Fitting a nanobody to a bacterial FHA domain protein

A methionine lay at the center of the site, on a strand otherwise rich in charged side chains. It belonged to the target, an FHA domain-containing protein from a Verrucomicrobiales bacterium, and the binder facing it was a nanobody. All structures and outcomes described here were computed, and none was tested in the laboratory.

Target sequence, possibly one domain of the protein: MFFLCIYKGKERMIEVERRQIIIGRPSSSLGHPDLNLQPDKNVSRRHARIFLKDGCYWIEDLGSRLGVLVNGLRVKDPRRVTFGDRILIGRTEVRMVSTELQK

Starting nanobody: QVQLQESGGGLVQAGGSLRLSCAASGRTSSIFKMGWFRQAPGKEREFVAAINWSGGSTNYADSVKGRFTISRDNAKNTVYLQMNSLKPEDTAVYYCAAVALRGNGREFQYWGQGTQVTVSS

In silico complex, binder last:
């Protein structure tokens, strides 16, 4: 899975190969997230997770301080996400970039 | 620092072929994966293909499987994208990118300037 991360106009393309992807920023006590959004200090250490369930990707807010927005709408409960959805975490926009389309 | 330079783009008729090259220079010993992304006007950047430097394992987007082949030349620090059976929807700027061990370990940290591929009907 590839993620396009946009923070203060700078783009980063990050590959993560896991069924469950913890999104956040690192800390000495919790280690490194699977998707590290440094240097965005508005991102919680364990901010959100993206996971594969029943052939679909889902996003869940992990009790973050600023919450998670998908296409401008706050995520209250786990919801589906797909390629091209605009995910806001802190001040970072995150987008899923597919390596493969499943039937 | 690593510098990436794409070449081989151009105009081609549907059904035709092109071969893109991407030469890496600078501190190339830190590269462990190289690949191609593309972006059409008004569309999201999308993954095309990647190759691991060690072992040479490859990965492709579904939209290009069976038509595109990524390969590498270790001696030249160069990757190639052979594009066959081109379709108008393959029209995009193609960017070479590299993953280096410095940084996040999985970030495509280095990018070329892009090469235009235009497929006419």
């Amino acid at each position: 899975m590839f993620f396009l991360c946009i923070y203060k106009g700078k783009e980063r393309m990050i590959e993560v190969e896991r069924r469950q992807i913890i999104i956040g920023r690192p800390s000495s006590s919790l280690g490194h997230p699977d998707l590290n959004l440094q240097p965005d200090k508005n991102v919680s250490r364990r901010h959100a997770r993206i996971f594969l369930k029943d052939g679909c990707y889902w996003i869940e807010d992990l009790g973050s301080r600023l919450g998670v927005l998908v296409n401008g709408l706050r995520v209250k409960d786990p919801r589906r996400v797909t390629f091209g959805d605009r995910i806001l975490i802190g001040r970072t926009e995150v987008r899923m970039v597919s390596t493969e389309l499943q039937k | 620092q690593v510098q990436l330079q794409e070449s081989g783009g151009g105009l081609v008729q549907a059904g035709g072929s092109l071969r893109l090259s991407c030469a890496a220079s600078g501190r190339t010993s830190s590269i462990f994966k190289m690949g191609w992304f593309r972006q059409a006007p008004g569309k999201e950047r999308e993954f095309v293909a990647a190759i691991n430097w060690s072992g040479g394992s490859t990965n492709y987007a579904d939209s290009v499987k069976g038509r595109f082949t990524i390969s590498r030349d270790n001696a030249k620090n160069t990757v190639y994208l052979q594009m066959n059976s081109l379709k108008p929807e393959d029209t995009a700027v193609y960017y070479c990118a590299a993953v280096a061990l410095r940084g996040n370990g999985r970030e495509f940290q280095y990018w070329g300037q892009g090469t235009q591929v235009t497929v006419s009907s």

Residues were numbered sequentially along each chain, without an antibody numbering scheme. At the start, the binder's CDR3 loop made backbone hydrogen bonds with the target strand at M13 and E15. From the binder's framework, F37, F47 and W111 together covered target F2, M13 and T99, while E44 and R45 paired with target R95 and E11. Each design was made from the best one so far, called the template, and compared with it.

The first design changed K to S at position 33 in CDR1 and R to F at position 106 in CDR3. K33 had formed a salt bridge with target E15, and R106 had rested against that glutamate and bonded to it backbone to backbone. With both changes, the complex was predicted to form far less readily. No reliable pose emerged. Removing two positive charges beside an acidic residue was a plausible cause, although neither change could be blamed alone.

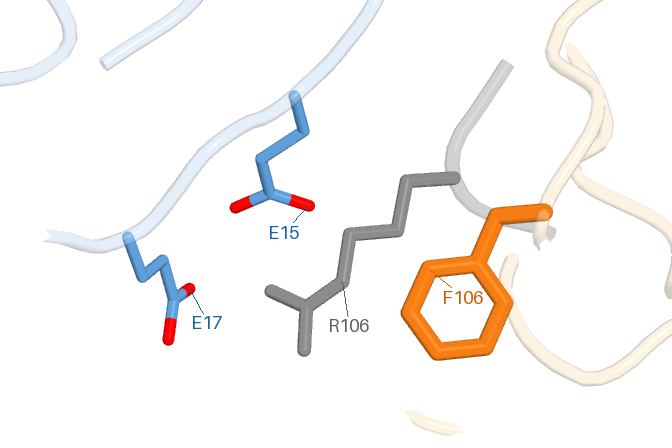
R to F at position 106, laid onto the template's pose near target E15 and E17, with the old side chain gray, the new one orange and target residues blue. Each close-up shows one of several predicted models, with close polar atoms joined by dashes; the text follows the consensus of the predictions, so the two can differ.

The second design changed G to Q at position 105, where the CDR3 glycine had made no lasting contact with the target. This was a predicted gain for binding, and the design became the template. The glutamine lay against target I14 and N36 and hydrogen-bonded to the backbone of N36. Its length and its amide tip probably let the loop engage a surface that glycine, having no side chain, could not reach.

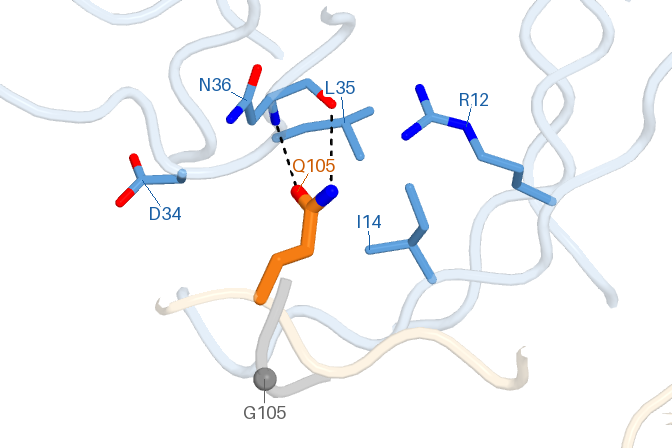
G to Q at position 105, with target R12, I14, D34, L35 and N36.

The third design changed E to M at position 107. In the template, this CDR3 glutamate lay against target R12 and I14 and formed a salt bridge with R12. The change hurt predicted binding badly and was dropped. Methionine still touched both residues, but the salt bridge was gone and the binder shifted. Binder F37 left target F2, binder F47 lost a backbone hydrogen bond to target S98, and binder R102 approached the like charge of target K10. The charge pair had apparently helped to hold the whole binder in position.

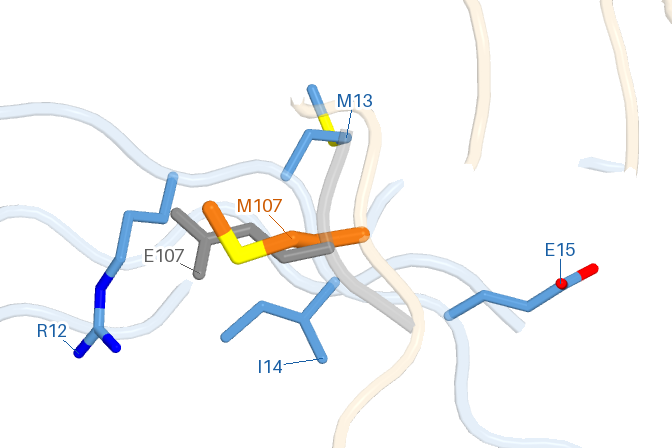
E to M at position 107, with target R12, M13, I14 and E15.

The fourth design changed R to L at position 106 and E to D at position 107. The arginine had a backbone bond to target E15 and, in this template, a salt bridge with target E17, while the glutamate paired with target R12. After these changes the complex was expected to form far less readily, and the binder could not be placed with confidence. Leucine removed a charge and aspartate shortened the reach of another, so either could have been responsible.

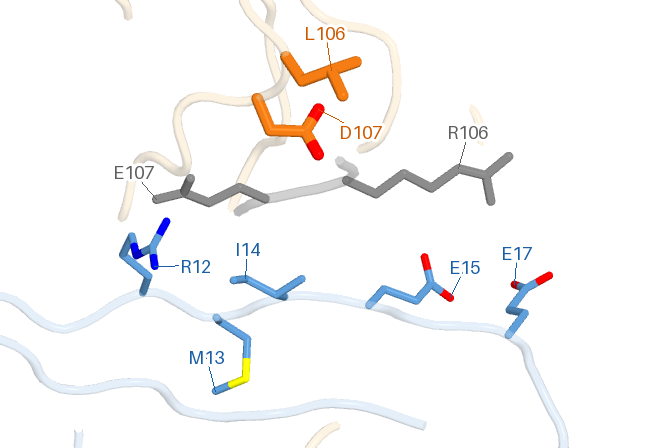
R to L at position 106 and E to D at position 107, laid onto the template's pose near target R12, I14, E15 and E17.

The fifth design changed K to Y at position 33, replacing the lysine that paired with target E15. This was a large loss for predicted binding and left no dependable pose. Because the change stood alone, it suggested that the glutamate needed a positive partner here, although the bulk of the ring might also have interfered.

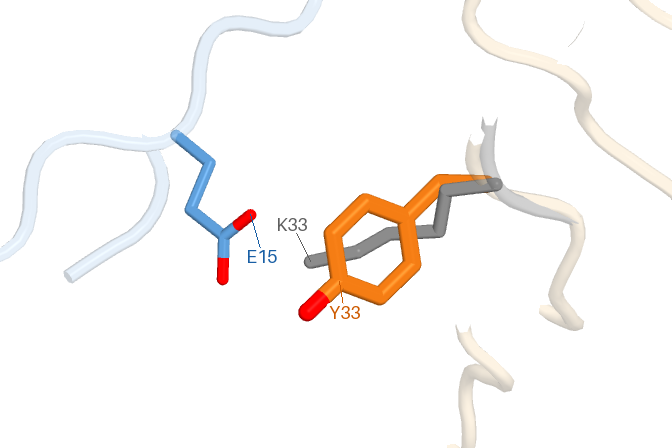
K to Y at position 33, laid onto the template's pose near target E15.

The sixth design changed R to A at position 106 and F to L at position 108. R106 had engaged target E15 and E17. F108, also in CDR3, had pressed against target F2 and M13 and shared a backbone hydrogen bond with M13. The pair hurt modelled binding severely, and the arrangement of the complex was uncertain. Lost charge and reduced nonpolar surface were both reasonable explanations, which this design could not separate.

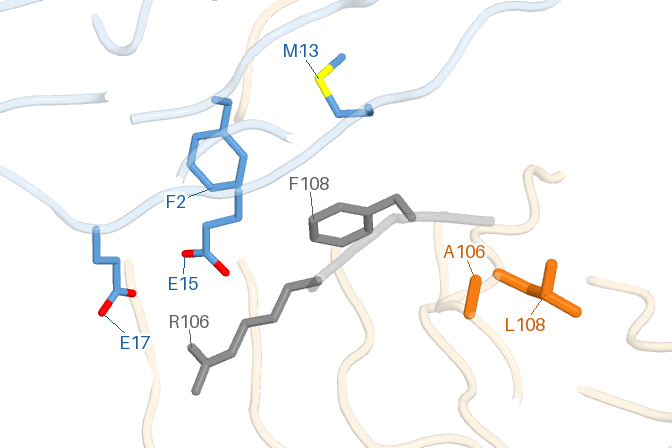
R to A at position 106 and F to L at position 108, laid onto the template's pose near target F2, M13, E15 and E17.

The seventh design changed K to N at position 33 and E to F at position 107, whose old side chains had paired with target E15 and R12, respectively. The altered binder was predicted to form its complex far less readily. No trustworthy pose was found, but the result agreed with the earlier single changes that removed either charge.

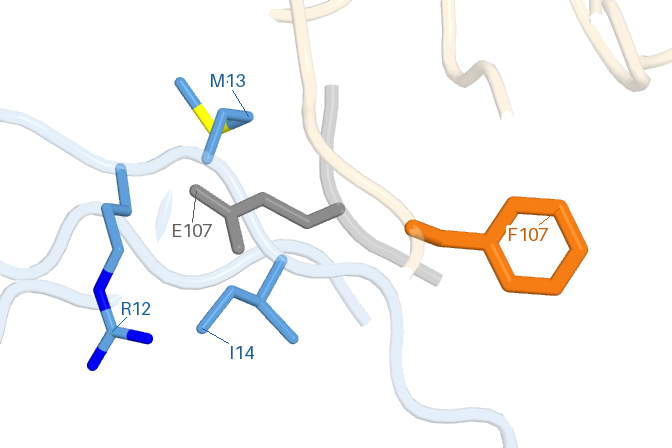
E to F at position 107, laid onto the template's pose near target R12, M13 and I14.

The eighth design changed Q to F at position 105, where glutamine had touched target I14 and N36 and bonded to the N36 backbone. The substitution was a large computed loss for binding, so glutamine stayed. Despite its size, phenylalanine found no stable contact. The spot seemed to suit a flexible polar side chain better than a rigid ring unable to make the same hydrogen bond.

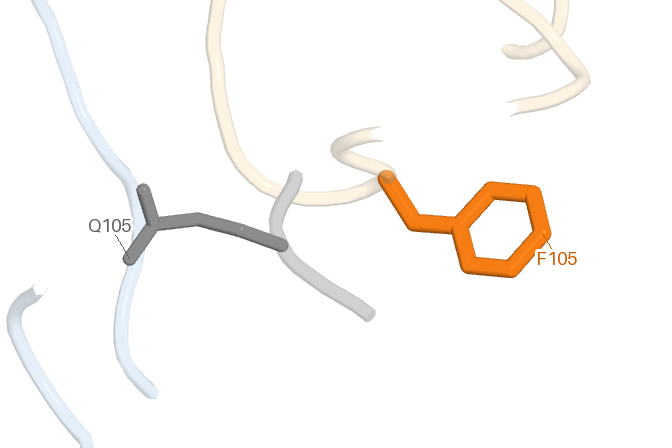
Q to F at position 105, with the old binder laid onto the new pose and no target residue near enough to draw.

The ninth design changed F to S at position 108, replacing the ring that lay on target F2 and M13. The change greatly hurt predicted binding, and no convincing pose remained. A small polar serine was probably unable to cover these two hydrophobic side chains.

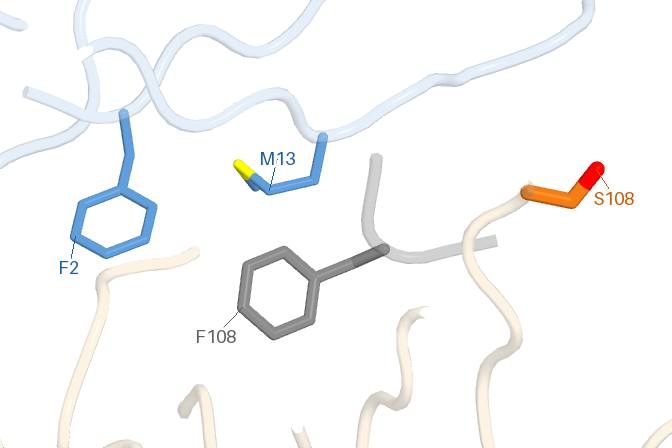
F to S at position 108, laid onto the template's pose near target F2 and M13.

The tenth design changed N to Y at position 104 and R to K at position 106, both in CDR3. The asparagine had hydrogen-bonded to target H32, and the arginine had held target E15 and E17. With these changes the complex was predicted to form more readily, and both entered the template. Tyrosine lay against target H32 and N36 and hydrogen-bonded to each. Lysine kept the backbone bond to E15 and the salt bridge with E17, and also settled against E15. Elsewhere, binder K43 lost a hydrogen bond to the backbone of target K103. The added packing may have explained the gain, but neither change could be credited alone.

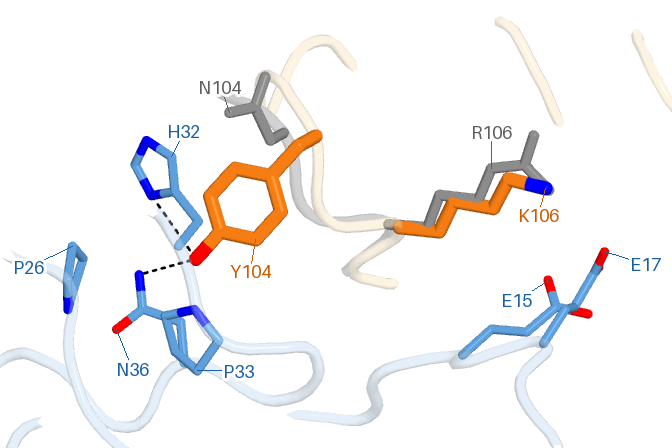
N to Y at position 104 and R to K at position 106, with target E15, E17, H32 and N36.

The eleventh design changed N to K at position 59 in CDR2 and Y to T at position 104. N59 had only grazed target E15, whereas Y104 had engaged target H32 and N36. The combination was roughly binding-neutral in the prediction and was not kept. K59 formed salt bridges with target E15 and E17, threonine touched only H32, and binder K106 no longer rested against E15. Gains and losses might have cancelled, or neither change might have mattered much.

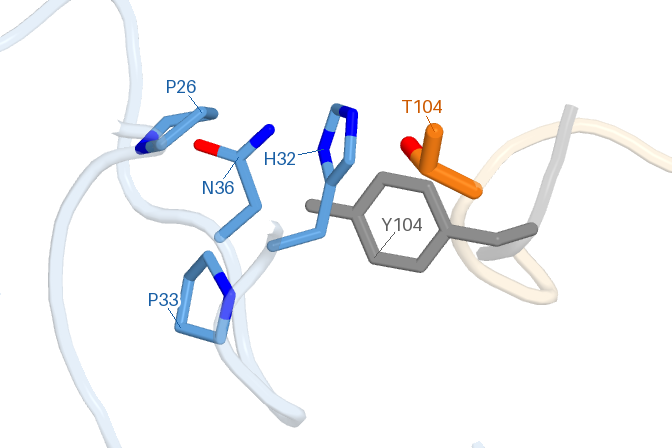
Y to T at position 104, with target P26, H32, P33 and N36.

The twelfth design changed K to R at position 33, the site of the CDR1 salt bridge with target E15. The change helped predicted binding and was carried into the template. Arginine kept the salt bridge, while binder Y104 lost its hydrogen bond to target H32, so the contacts alone did not explain the improvement. The broader charged group of arginine may have met the carboxylate at a better angle.

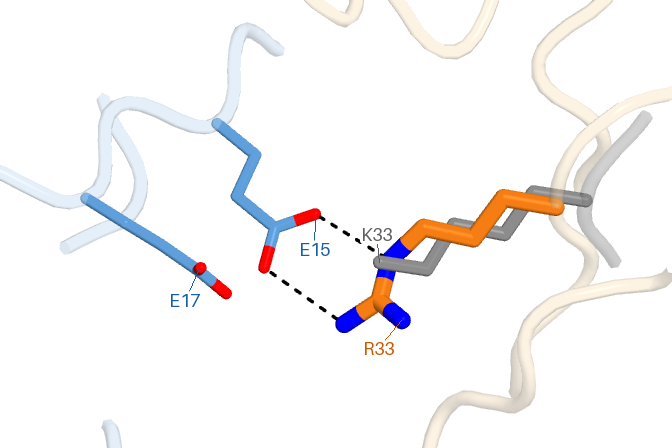
K to R at position 33, with target E15 and E17.

The thirteenth design changed Y to Q at position 104, where the tyrosine now simply leaned on target H32. With glutamine, the complex was expected to form about as readily, and the template was retained. The new side chain had no persistent contact with the target, which implied that the contact with H32 contributed little.

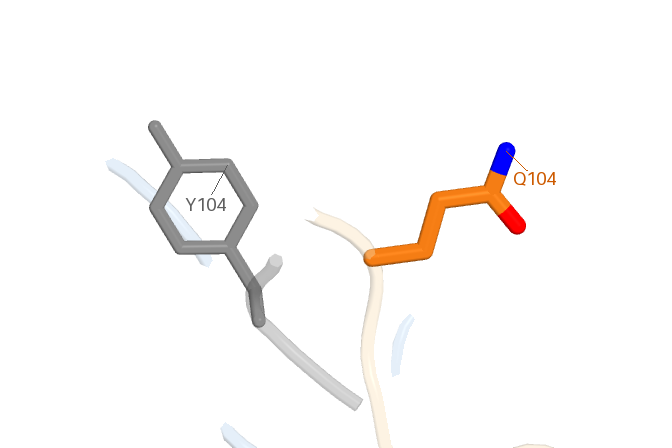
Y to Q at position 104, with the old binder laid onto the new pose and no target residue near enough to draw.

The fourteenth design changed K to P at position 106. The lysine had lain against target E15 and shared a backbone hydrogen bond with it. Proline was a large loss for predicted binding. It only brushed target I14 and E15, the backbone bond disappeared, and binder R102 came near the like charge of target R12. Proline has no amide hydrogen and restricts the backbone, so it probably disrupted the pairing of the loop with the strand, besides removing a positive charge.

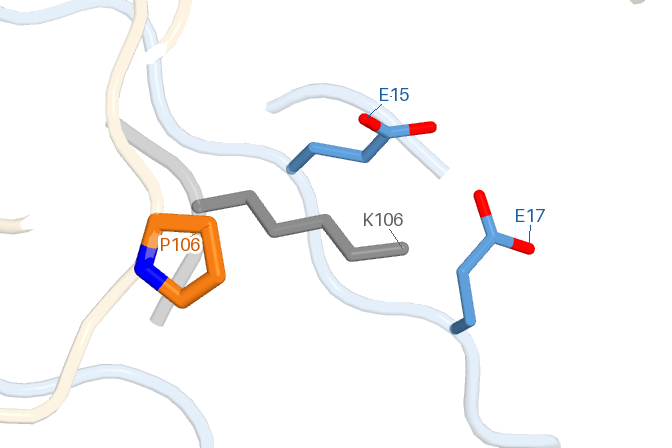
K to P at position 106, with target E15 and E17.

The fifteenth design changed F to L at position 108, this time alone, where the ring had covered target F2 and M13. The change hurt computed binding badly. Leucine kept both the packing and the backbone bond with M13 but did not reach F2. The binder shifted, its F37 losing target F2 and M13 and its F47 losing target F2. Hydrophobic character alone appeared insufficient, and the ring probably supported a cluster that included the framework aromatics.

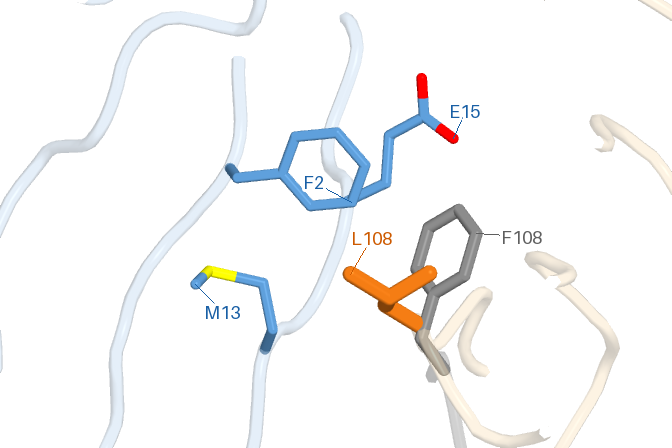
F to L at position 108, with target F2, M13 and E15.

The sixteenth design changed Y to N at position 104, restoring the original residue in place of the ring on target H32. The complex was predicted to form about as readily, and tyrosine stayed. Asparagine touched H32 and hydrogen-bonded to it. Tyrosine thus seemed dispensable in this template, which hinted that lysine had mattered more in the tenth design, although position 33 had changed since then.

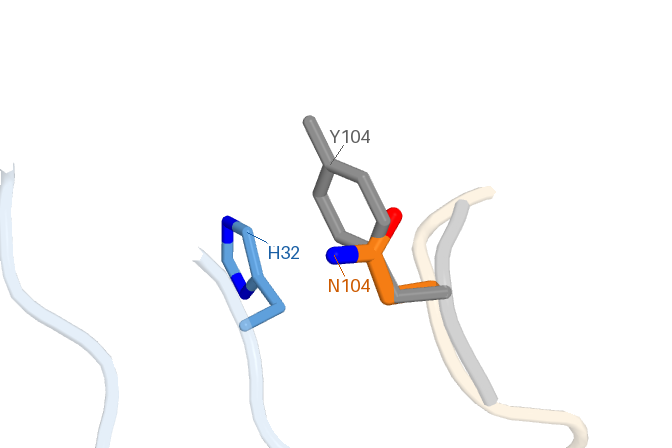
Y to N at position 104, with target H32.

The seventeenth design changed Y to T at position 104, again replacing the ring beside target H32. This was essentially neutral for predicted binding, and the template stood. Threonine made no consistent contact with the target, a further sign that little depended on this side chain.

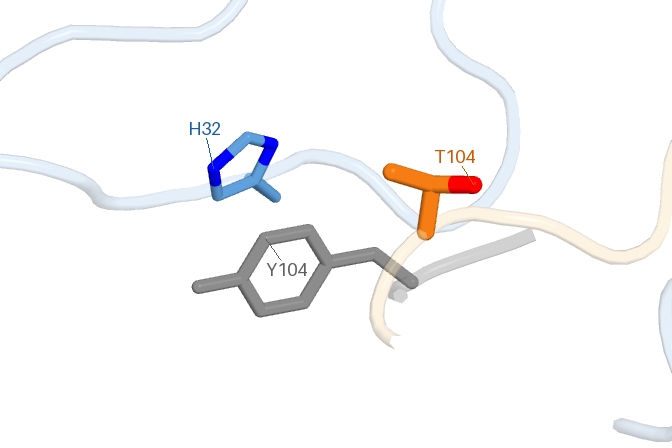
Y to T at position 104, with target H32.

The best design overall was therefore the twelfth, which carried K to R at position 33, N to Y at position 104, G to Q at position 105 and R to K at position 106. It was predicted to bind far better than the starting nanobody, with moderate confidence in the modelled interface.

Final nanobody: QVQLQESGGGLVQAGGSLRLSCAASGRTSSIFRMGWFRQAPGKEREFVAAINWSGGSTNYADSVKGRFTISRDNAKNTVYLQMNSLKPEDTAVYYCAAVALRGYQKEFQYWGQGTQVTVSS

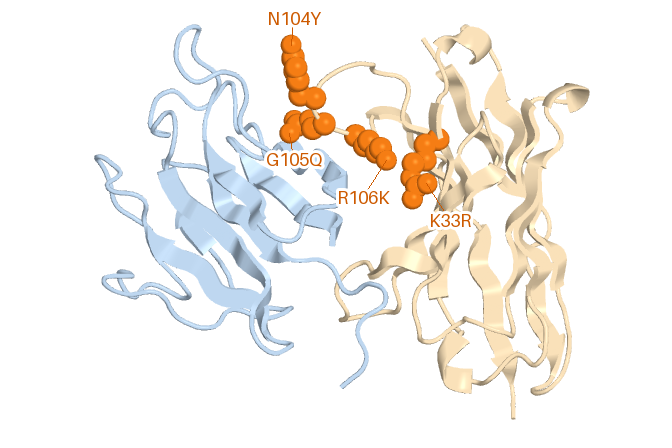
The whole final complex, with the target pale blue, the binder pale orange and the side chains that differ from the start as orange spheres.

Taken together, the predictions favored a binder whose CDR3 paired with the target strand through backbone hydrogen bonds, from position 106 to target E15 and from position 108 to target M13. They favored phenylalanine at 108, covering target F2 and M13 alongside the binder's F37, F47 and W111, three framework residues that were never varied. Around this hydrophobic center they favored complementary charges: arginine at 33 for target E15, glutamate at 107 for target R12, and probably lysine or arginine at 106 near target E15 and E17. Glutamine at 105 extended the interface to target I14 and N36, while position 104 accepted tyrosine, glutamine, asparagine or threonine about equally. The changes to avoid, by these predictions, were uncharged residues at 33 or 107, phenylalanine at 105, proline at 106, and smaller side chains in place of the ring at 108.